# A nanobody against an MmyB-like ligand binding domain

The target was the MmyB-like transcription regulator ligand binding domain-containing protein of Microbacterium sp. 1.5R, or possibly one domain of it.

Target sequence: MHAAIPALPEHDPAVVLTSRLDVVHANRRWSALHEPLIEDRNIARMVFLDPLASRFFVHRRHEQSDVVAALNDAASDAARRAEMQSLVEDLDAGNPDFRRLYAGPGLRPLRRDRYIVRHPQIGPLRFVRRTRQVGPYLLRVCTPTSETDRSLALLDLL

Starting nanobody: QVQLQESGGGLVQPGGSLRLSCAASGSNIKFKYTGWYRQDPGKGRELVALIKSGGETSYAGSVKGRFTISRDNAKNTVYLEMSSLKPEDTAVYYCNASGRDPSRTYVGFWGQGTQVTVSS

Modelled complex:
Amino acid sequence: MHAAIPALPEHDPAVVLTSRLDVVHANRRWSALHEPLIEDRNIARMVFLDPLASRFFVHRRHEQSDVVAALNDAASDAARRAEMQSLVEDLDAGNPDFRRLYAGPGLRPLRRDRYIVRHPQIGPLRFVRRTRQVGPYLLRVCTPTSETDRSLALLDLL
Amino acid sequence: QVQLQESGGGLVQPGGSLRLSCAASGSNIKFKYTGWYRQDPGKGRELVALIKSGGETSYAGSVKGRFTISRDNAKNTVYLEMSSLKPEDTAVYYCNASGRDPSRTYVGFWGQGTQVTVSS
């Protein structure tokens, strides 16, 4: 494991992930955005297992489908599948929707760039989310949907 | 069960001052966030001032320099000192206390609100 970890932009909420969606590094605004969630070290755990997930994610089913697609992509060979086995077992044990989605034909929803959450402290927040592969890592950035959006100023209060 | 009771609202002239109080009772849960929110009719609640369990405070830009949040742990009470009040500060003010409890669930409690009216 010698690939350089990508730099994070400082302005928009951003995170660097492994291919199995472990959080490697996150900027302050990304951390403030997700602080209410206790499964904060892995996106798949966050979406499937966090007790707050159903209240926090406005489009939770979309988030679940994106996670499953990412994990299926990451499990491209037997060594990768072995690395993921404990995560997959935890998700399967903790959420019956995961087993169905992971075993299924791999649906691809068209609304993959919208990220909308209900933050318990500051209310609804809306972003365009982009994910880009950088070497073995994923760089994910959440950009507010308009210049007049106050999402970043609200996150700075936390 | 935790209950929050706000008090201290009222009618004041522009430039006046008020002190809002939020008294907590019922449980000794330590909350990560305690704060004041305000609400105009037909709109959502807006965060005005926040105090964290460690004592750090933050303020919405519209009130910074005019409002001060503070906590008295002996009385289980959080205050909002409001000065240089403007007609735009007219709203119902709500106290909220929130955070994770020992069971790792996220909990939050609201008071019933206190009216602040700034007009001549």

The site brought together target residues E35 to E39, loops at P51/L52 and P120/Q121, and the terminal leucines L157 and L158. The nanobody approached these with its three CDR loops and part of its framework. Numbering is sequential along each chain, and every swap was in the nanobody. Structures and binding outcomes alike were computed; none was measured.

## The terminal leucines and the Q121 loop

The first step was S58Y in CDR2, where the serine lay against target L157 and hydrogen-bonded to its backbone. The variant ranked far worse than the start. The model found no reliable placement for it, perhaps because the ring was awkward to accommodate.

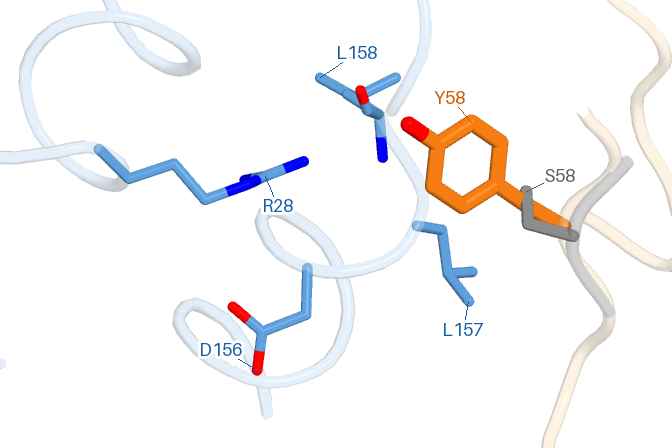
S58Y overlaid on the starting pose near target R28, D156, L157 and L158, with the old side chain gray, the new one orange and target residues blue. In every panel, a dashed line is a polar contact in that particular model; the text follows the consensus of the predictions, so the two can differ.

Next came Y33K, P102A and G108N. Y33 had rested on target Q121 and L158, while the other two had no steady partner. The set was computed to be favorable and became the current lead. K33 formed a salt bridge to target E35, displacing binder K32 from that role, and N108 hydrogen-bonded to target Q121 and the P120 backbone. Binder N96 and W110 also engaged Q121, and binder Y37 traded a backbone bond for packing against it. Charge pairing and a better-enclosed glutamine may both have contributed, but no swap was isolated.

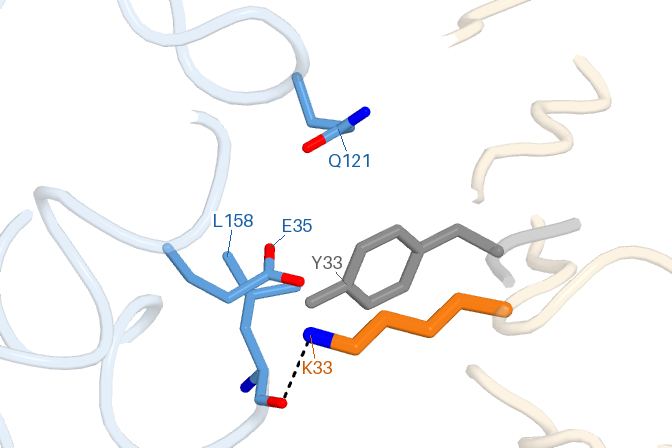
Y33K with target E35, Q121 and L158.

Y59L and Y106R removed two tyrosines. Y59 only grazed target L157, whereas Y106 lay on target P36 and P120 and hydrogen-bonded to Q121. By the model, the result was much less likely to bind than the current lead. No trustworthy pose emerged. Aromatic rings pack well on prolines, so losing Y106 was the likelier cause.

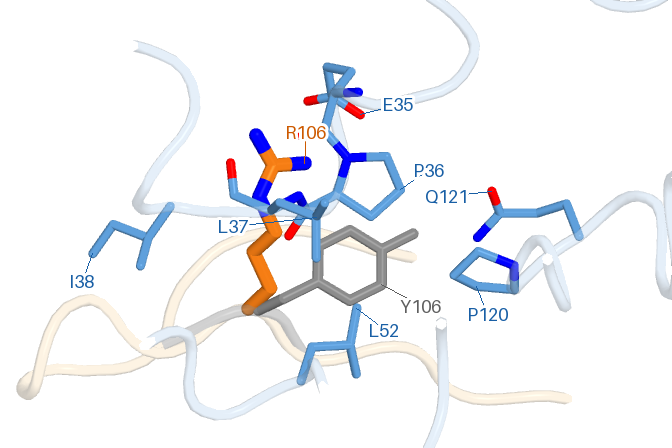
Y106R overlaid on the earlier pose among target P36, L52, P120 and Q121.

K52I replaced a lysine that bonded to the backbone of target L158 but sat near the like charge of target R28. The swap was predicted to be very harmful, and the complex became uncertain. Isoleucine has no side-chain donor, so the backbone bond probably mattered more than any relief from repulsion.

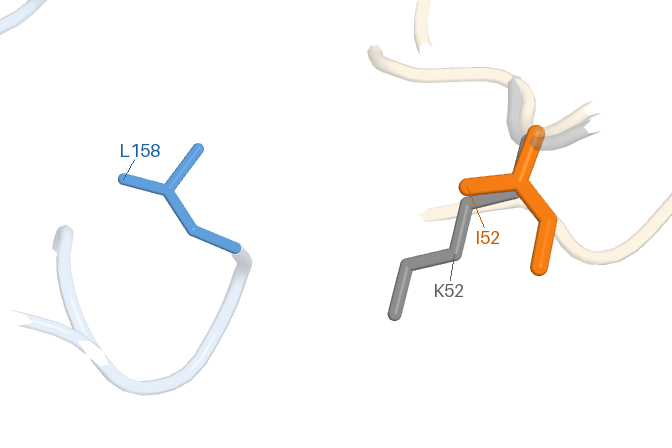
K52I superimposed on the earlier pose beside target L158.

N108E put an acid in place of the amide that bonded to target Q121 and the P120 backbone. It ranked far below the current lead, without a dependable pose. A carboxylate cannot donate hydrogen bonds as an amide does, which may explain the poor match.

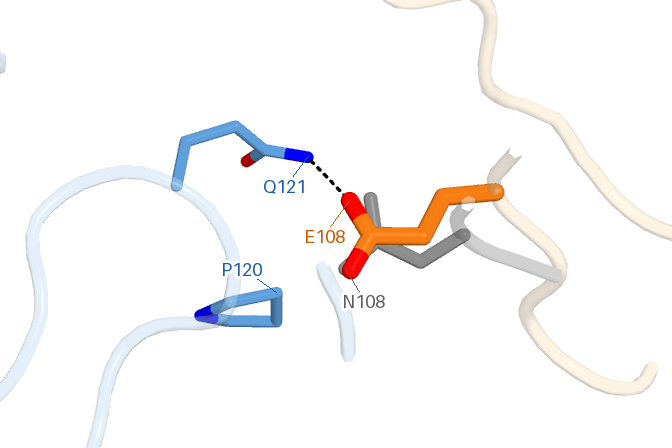
N108E with target P120 and Q121.

The next step combined S58D, S98T and R100S. S58 contacted target L157, S98 brushed target Q121, and R100 bonded to the target backbone at E35 and L37 while leaning on I38. Together the swaps were computed to be strongly unfavorable. The model could not settle on a complex; losing arginine's reach and placing a charge beside a leucine were both plausible causes.

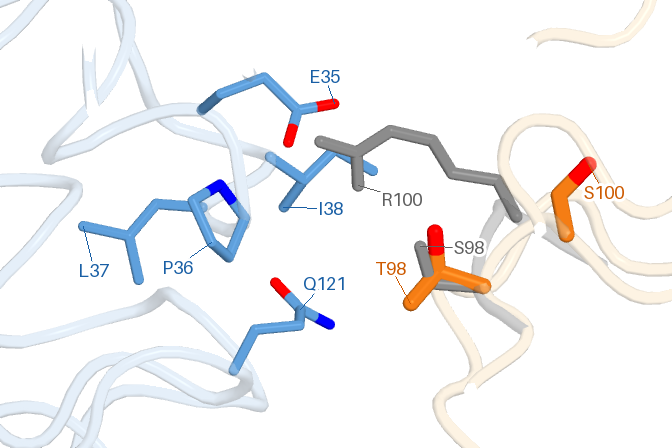
R100S and S98T overlaid on the earlier pose near target E35 to I38 and Q121.

S58A removed the hydroxyl from the serine that touched target L157 and bonded to its backbone. This design ranked better and became the current lead. Alanine kept the packing without the bond, suggesting that small size counted for more than polarity here. Elsewhere, binder R100 gained a salt bridge to target E39 and binder R104 left target I38, so the benefit may not have been purely local.

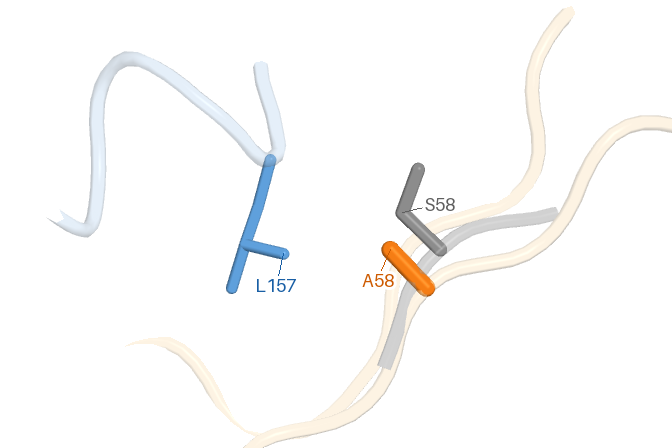
S58A against target L157.

## The acidic stretch and the neighboring prolines

K33R, D101S and N108S came together. K33 now both paired with target E35 and bonded to the L158 backbone, D101 had no steady contact, and N108 bonded to target Q121. The model made this variant much less likely to bind. R33 kept the salt bridge and S108 the bond to Q121, but the bond to L158 disappeared, and binder R100 moved from target E39 toward L37 and I38. Those losses may have been responsible, though no single swap could be blamed.

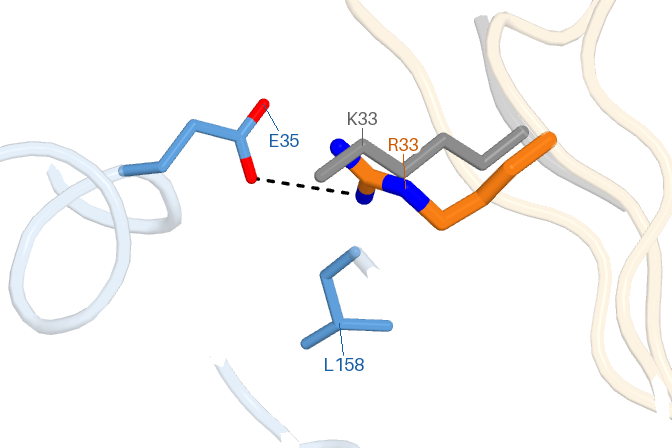
K33R with target E35 and L158.

S103R and T105I altered two CDR3 residues that had no lasting contact with the target. The pair was predicted to be helpful, and both entered the current lead. I105 packed against target P51, while R103 found no steady partner. The added nonpolar contact was the simplest explanation, although a contribution from the arginine could not be excluded.

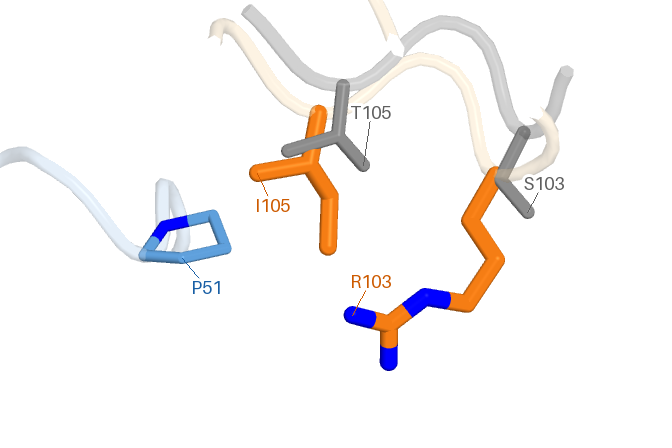
T105I and S103R, shown with target P51.

K33L, L50F and Y106F followed. K33 held target E35 and L158, L50 lay on that same leucine, and Y106 nestled among target E35, P36, L52 and P120 while bonding to Q121. The combination ranked far worse. With no credible pose, the lost charge, added bulk and missing hydroxyl could not be disentangled.

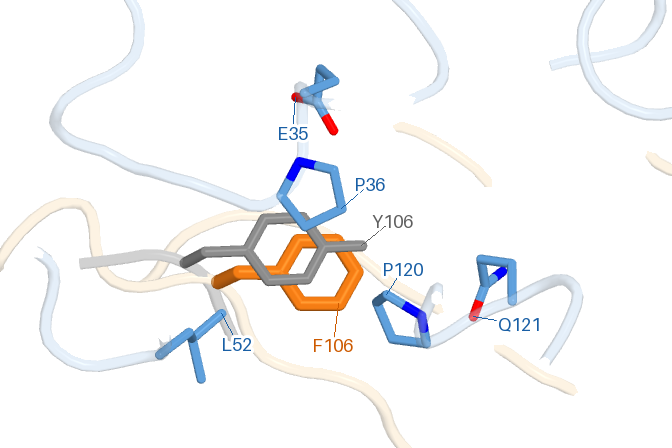
Y106F among target E35, P36, L52, P120 and Q121.

K33E alone reversed the charge of the lysine that linked target E35 and the L158 backbone. This was computed to be highly unfavorable, and the nanobody could not be placed with confidence. An acid facing E35 would be expected to turn attraction into repulsion.

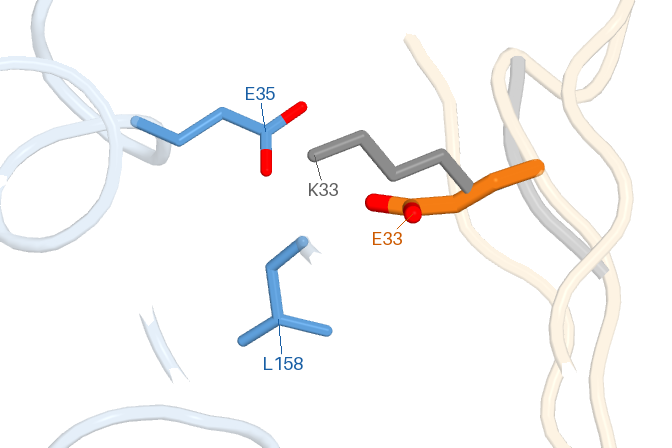
K33E overlaid on the earlier pose near target E35 and L158.

A58Y and Y106F enlarged the alanine on target L157 and took the hydroxyl from the tyrosine bonded to target Q121. The design fell far down the ranking. Y58 still packed on L157, so a ring there was not strictly excluded. F106 stayed on target P36 and P120 but lost the hydrogen bond and its contacts with E35 and L52, and binder K33 lost its salt bridge. Either swap could have contributed, since tyrosine at 58 had already fared badly alone.

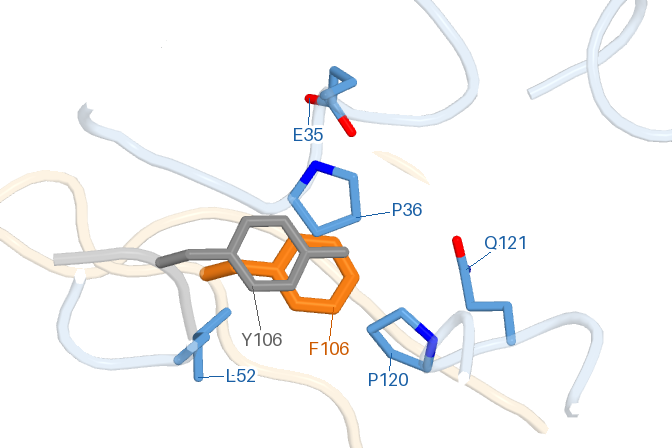
Y106F, from the variant also carrying A58Y, with target E35, P36, L52, P120 and Q121.

S98N was then paired with Y106F, changing one residue that skimmed target Q121 and another that hydrogen-bonded to it. The prediction was that this did considerable harm. N98 remained a marginal contact, and F106 kept most of the ring packing but not the bond. The bridge from binder K33 to target E35 vanished again. The repeated pattern suggested that the hydroxyl helped hold the interface in register, although Y106F was never tried alone.

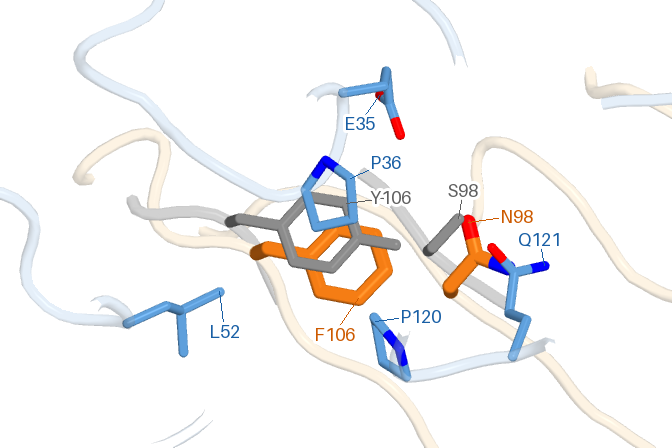
Y106F and S98N with target E35, P36, L52, P120 and Q121.

S98L and Y106P changed the same two residues, the serine at the edge of target Q121 and the ring on target P36 and P120. Binding became far less likely, by the model, and no convincing complex formed. Proline offers neither an aromatic face nor a hydroxyl, and it may also have bent CDR3.

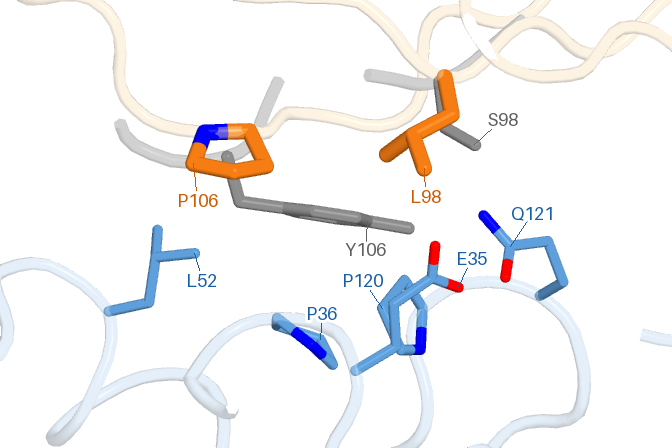
Y106P and S98L superimposed on the earlier pose near target P36, L52, P120 and Q121.

## Around L158 and E39

K52R exchanged one base for another where the lysine bonded to the backbone of target L158. It was predicted to be harmless but no improvement, so the current lead kept lysine. R52 bonded to the backbones of both target L157 and L158 and remained near R28. Taken with the isoleucine result, this suggested that a long, positively charged donor suited the position.

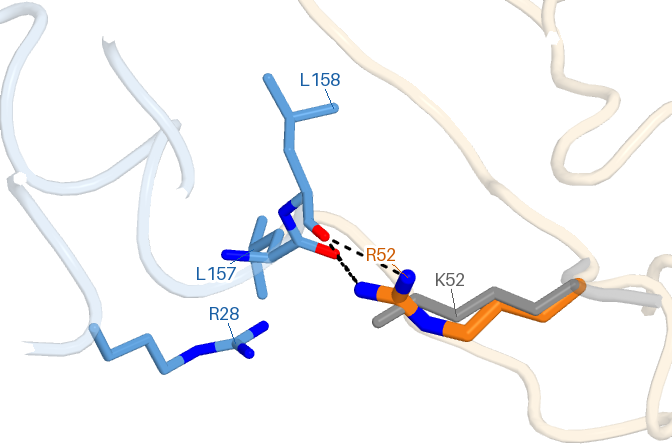
K52R with target R28, L157 and L158.

K33Y, S98A and N108S replaced the lysine on target E35 and L158, the serine grazing target Q121, and the asparagine bonded to it. The trio was computed to be very unfavorable. The nanobody shifted: Y33 returned to Q121 and L158, S108 had no steady partner, and binder L47 and L50 lost their packing on the terminal leucines. A98 remained peripheral. Undoing the earlier polar contacts at 33 and 108 probably let the pose slip.

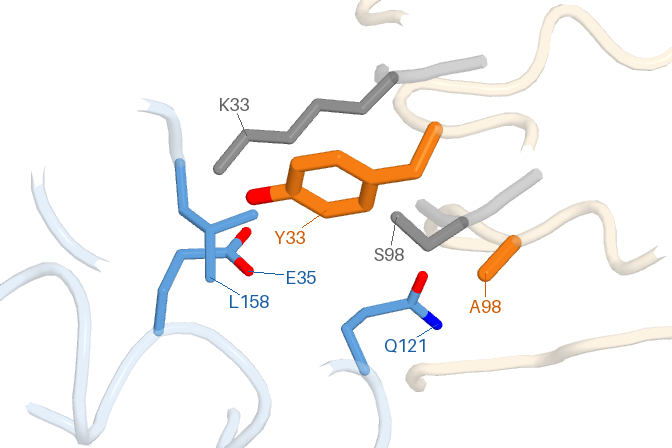
K33Y and S98A with target E35, Q121 and L158.

R104Y removed an arginine that by now formed a salt bridge with target E39. It ranked much worse than the current lead. The tyrosine only brushed target I38, binder R100 also lost E39, and binder Y106 came off target E35. The two arginines seemed to work together in holding CDR3 against the acidic stretch.

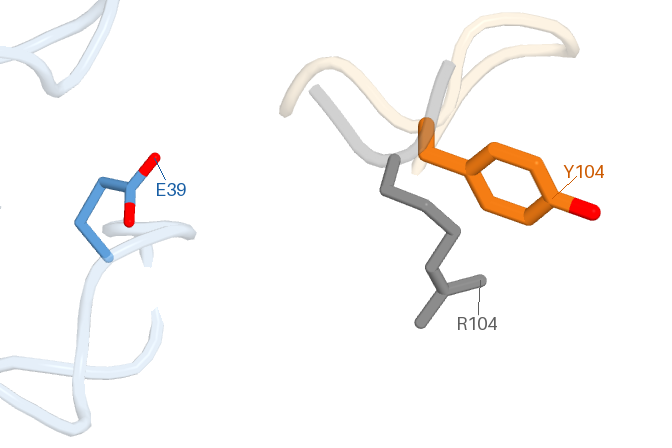
R104Y near target E39.

L50V shortened a CDR2 side chain resting on target L158. The ranking scarcely moved, and the swap was not kept. V50 made only glancing contact with target L157 and L158, but binder L47 now reached L158, which may have compensated.

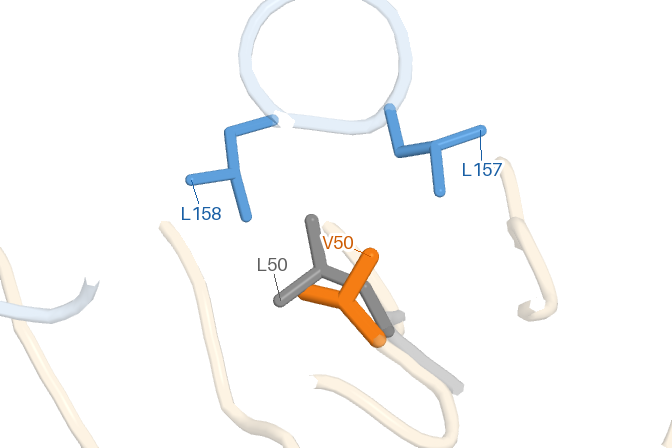
L50V beside target L157 and L158.

## The interface as a whole

The best design carried Y33K, S58A, P102A, S103R, T105I and G108N. It ranked far better than the start, and its interface was predicted with confidence.

Best design: QVQLQESGGGLVQPGGSLRLSCAASGSNIKFKKTGWYRQDPGKGRELVALIKSGGETAYAGSVKGRFTISRDNAKNTVYLEMSSLKPEDTAVYYCNASGRDARRIYVNFWGQGTQVTVSS

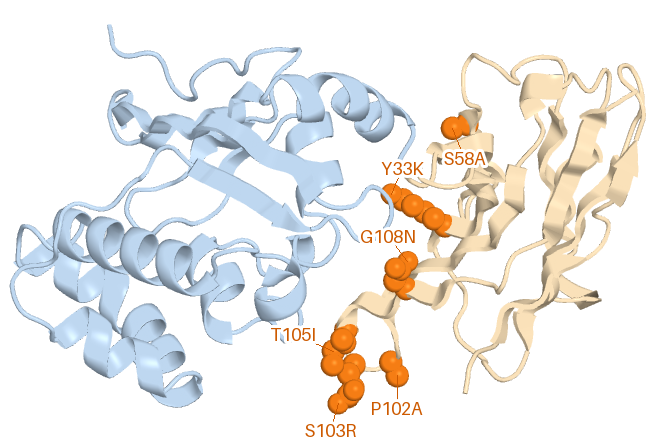
The whole final complex, with the target pale blue, the nanobody pale orange and side chains that differ from the start as orange spheres.

The predictions favored positive charge along the target's acidic stretch: lysine at binder position 33 for E35, and arginines at 100 and 104 for E39. Around target Q121 they favored amides at binder 96 and 108, flanked by framework Y37 and W110. Tyrosine at 106 supplied both a ring for the target prolines and a hydroxyl for Q121, and isoleucine at 105 extended the packing to target P51.

At the target's terminal leucines, the model preferred a small residue at binder 58, alanine above serine, and either lysine or arginine at 52 to reach the backbone. Aliphatic residues at 47 and 50 completed that patch, with valine tolerated at 50. The predictions argued against acids at 33 or 108, isoleucine at 52, and tyrosine at 58 or 104. Every design that gave up Y106 also ranked far worse, though each carried other swaps too.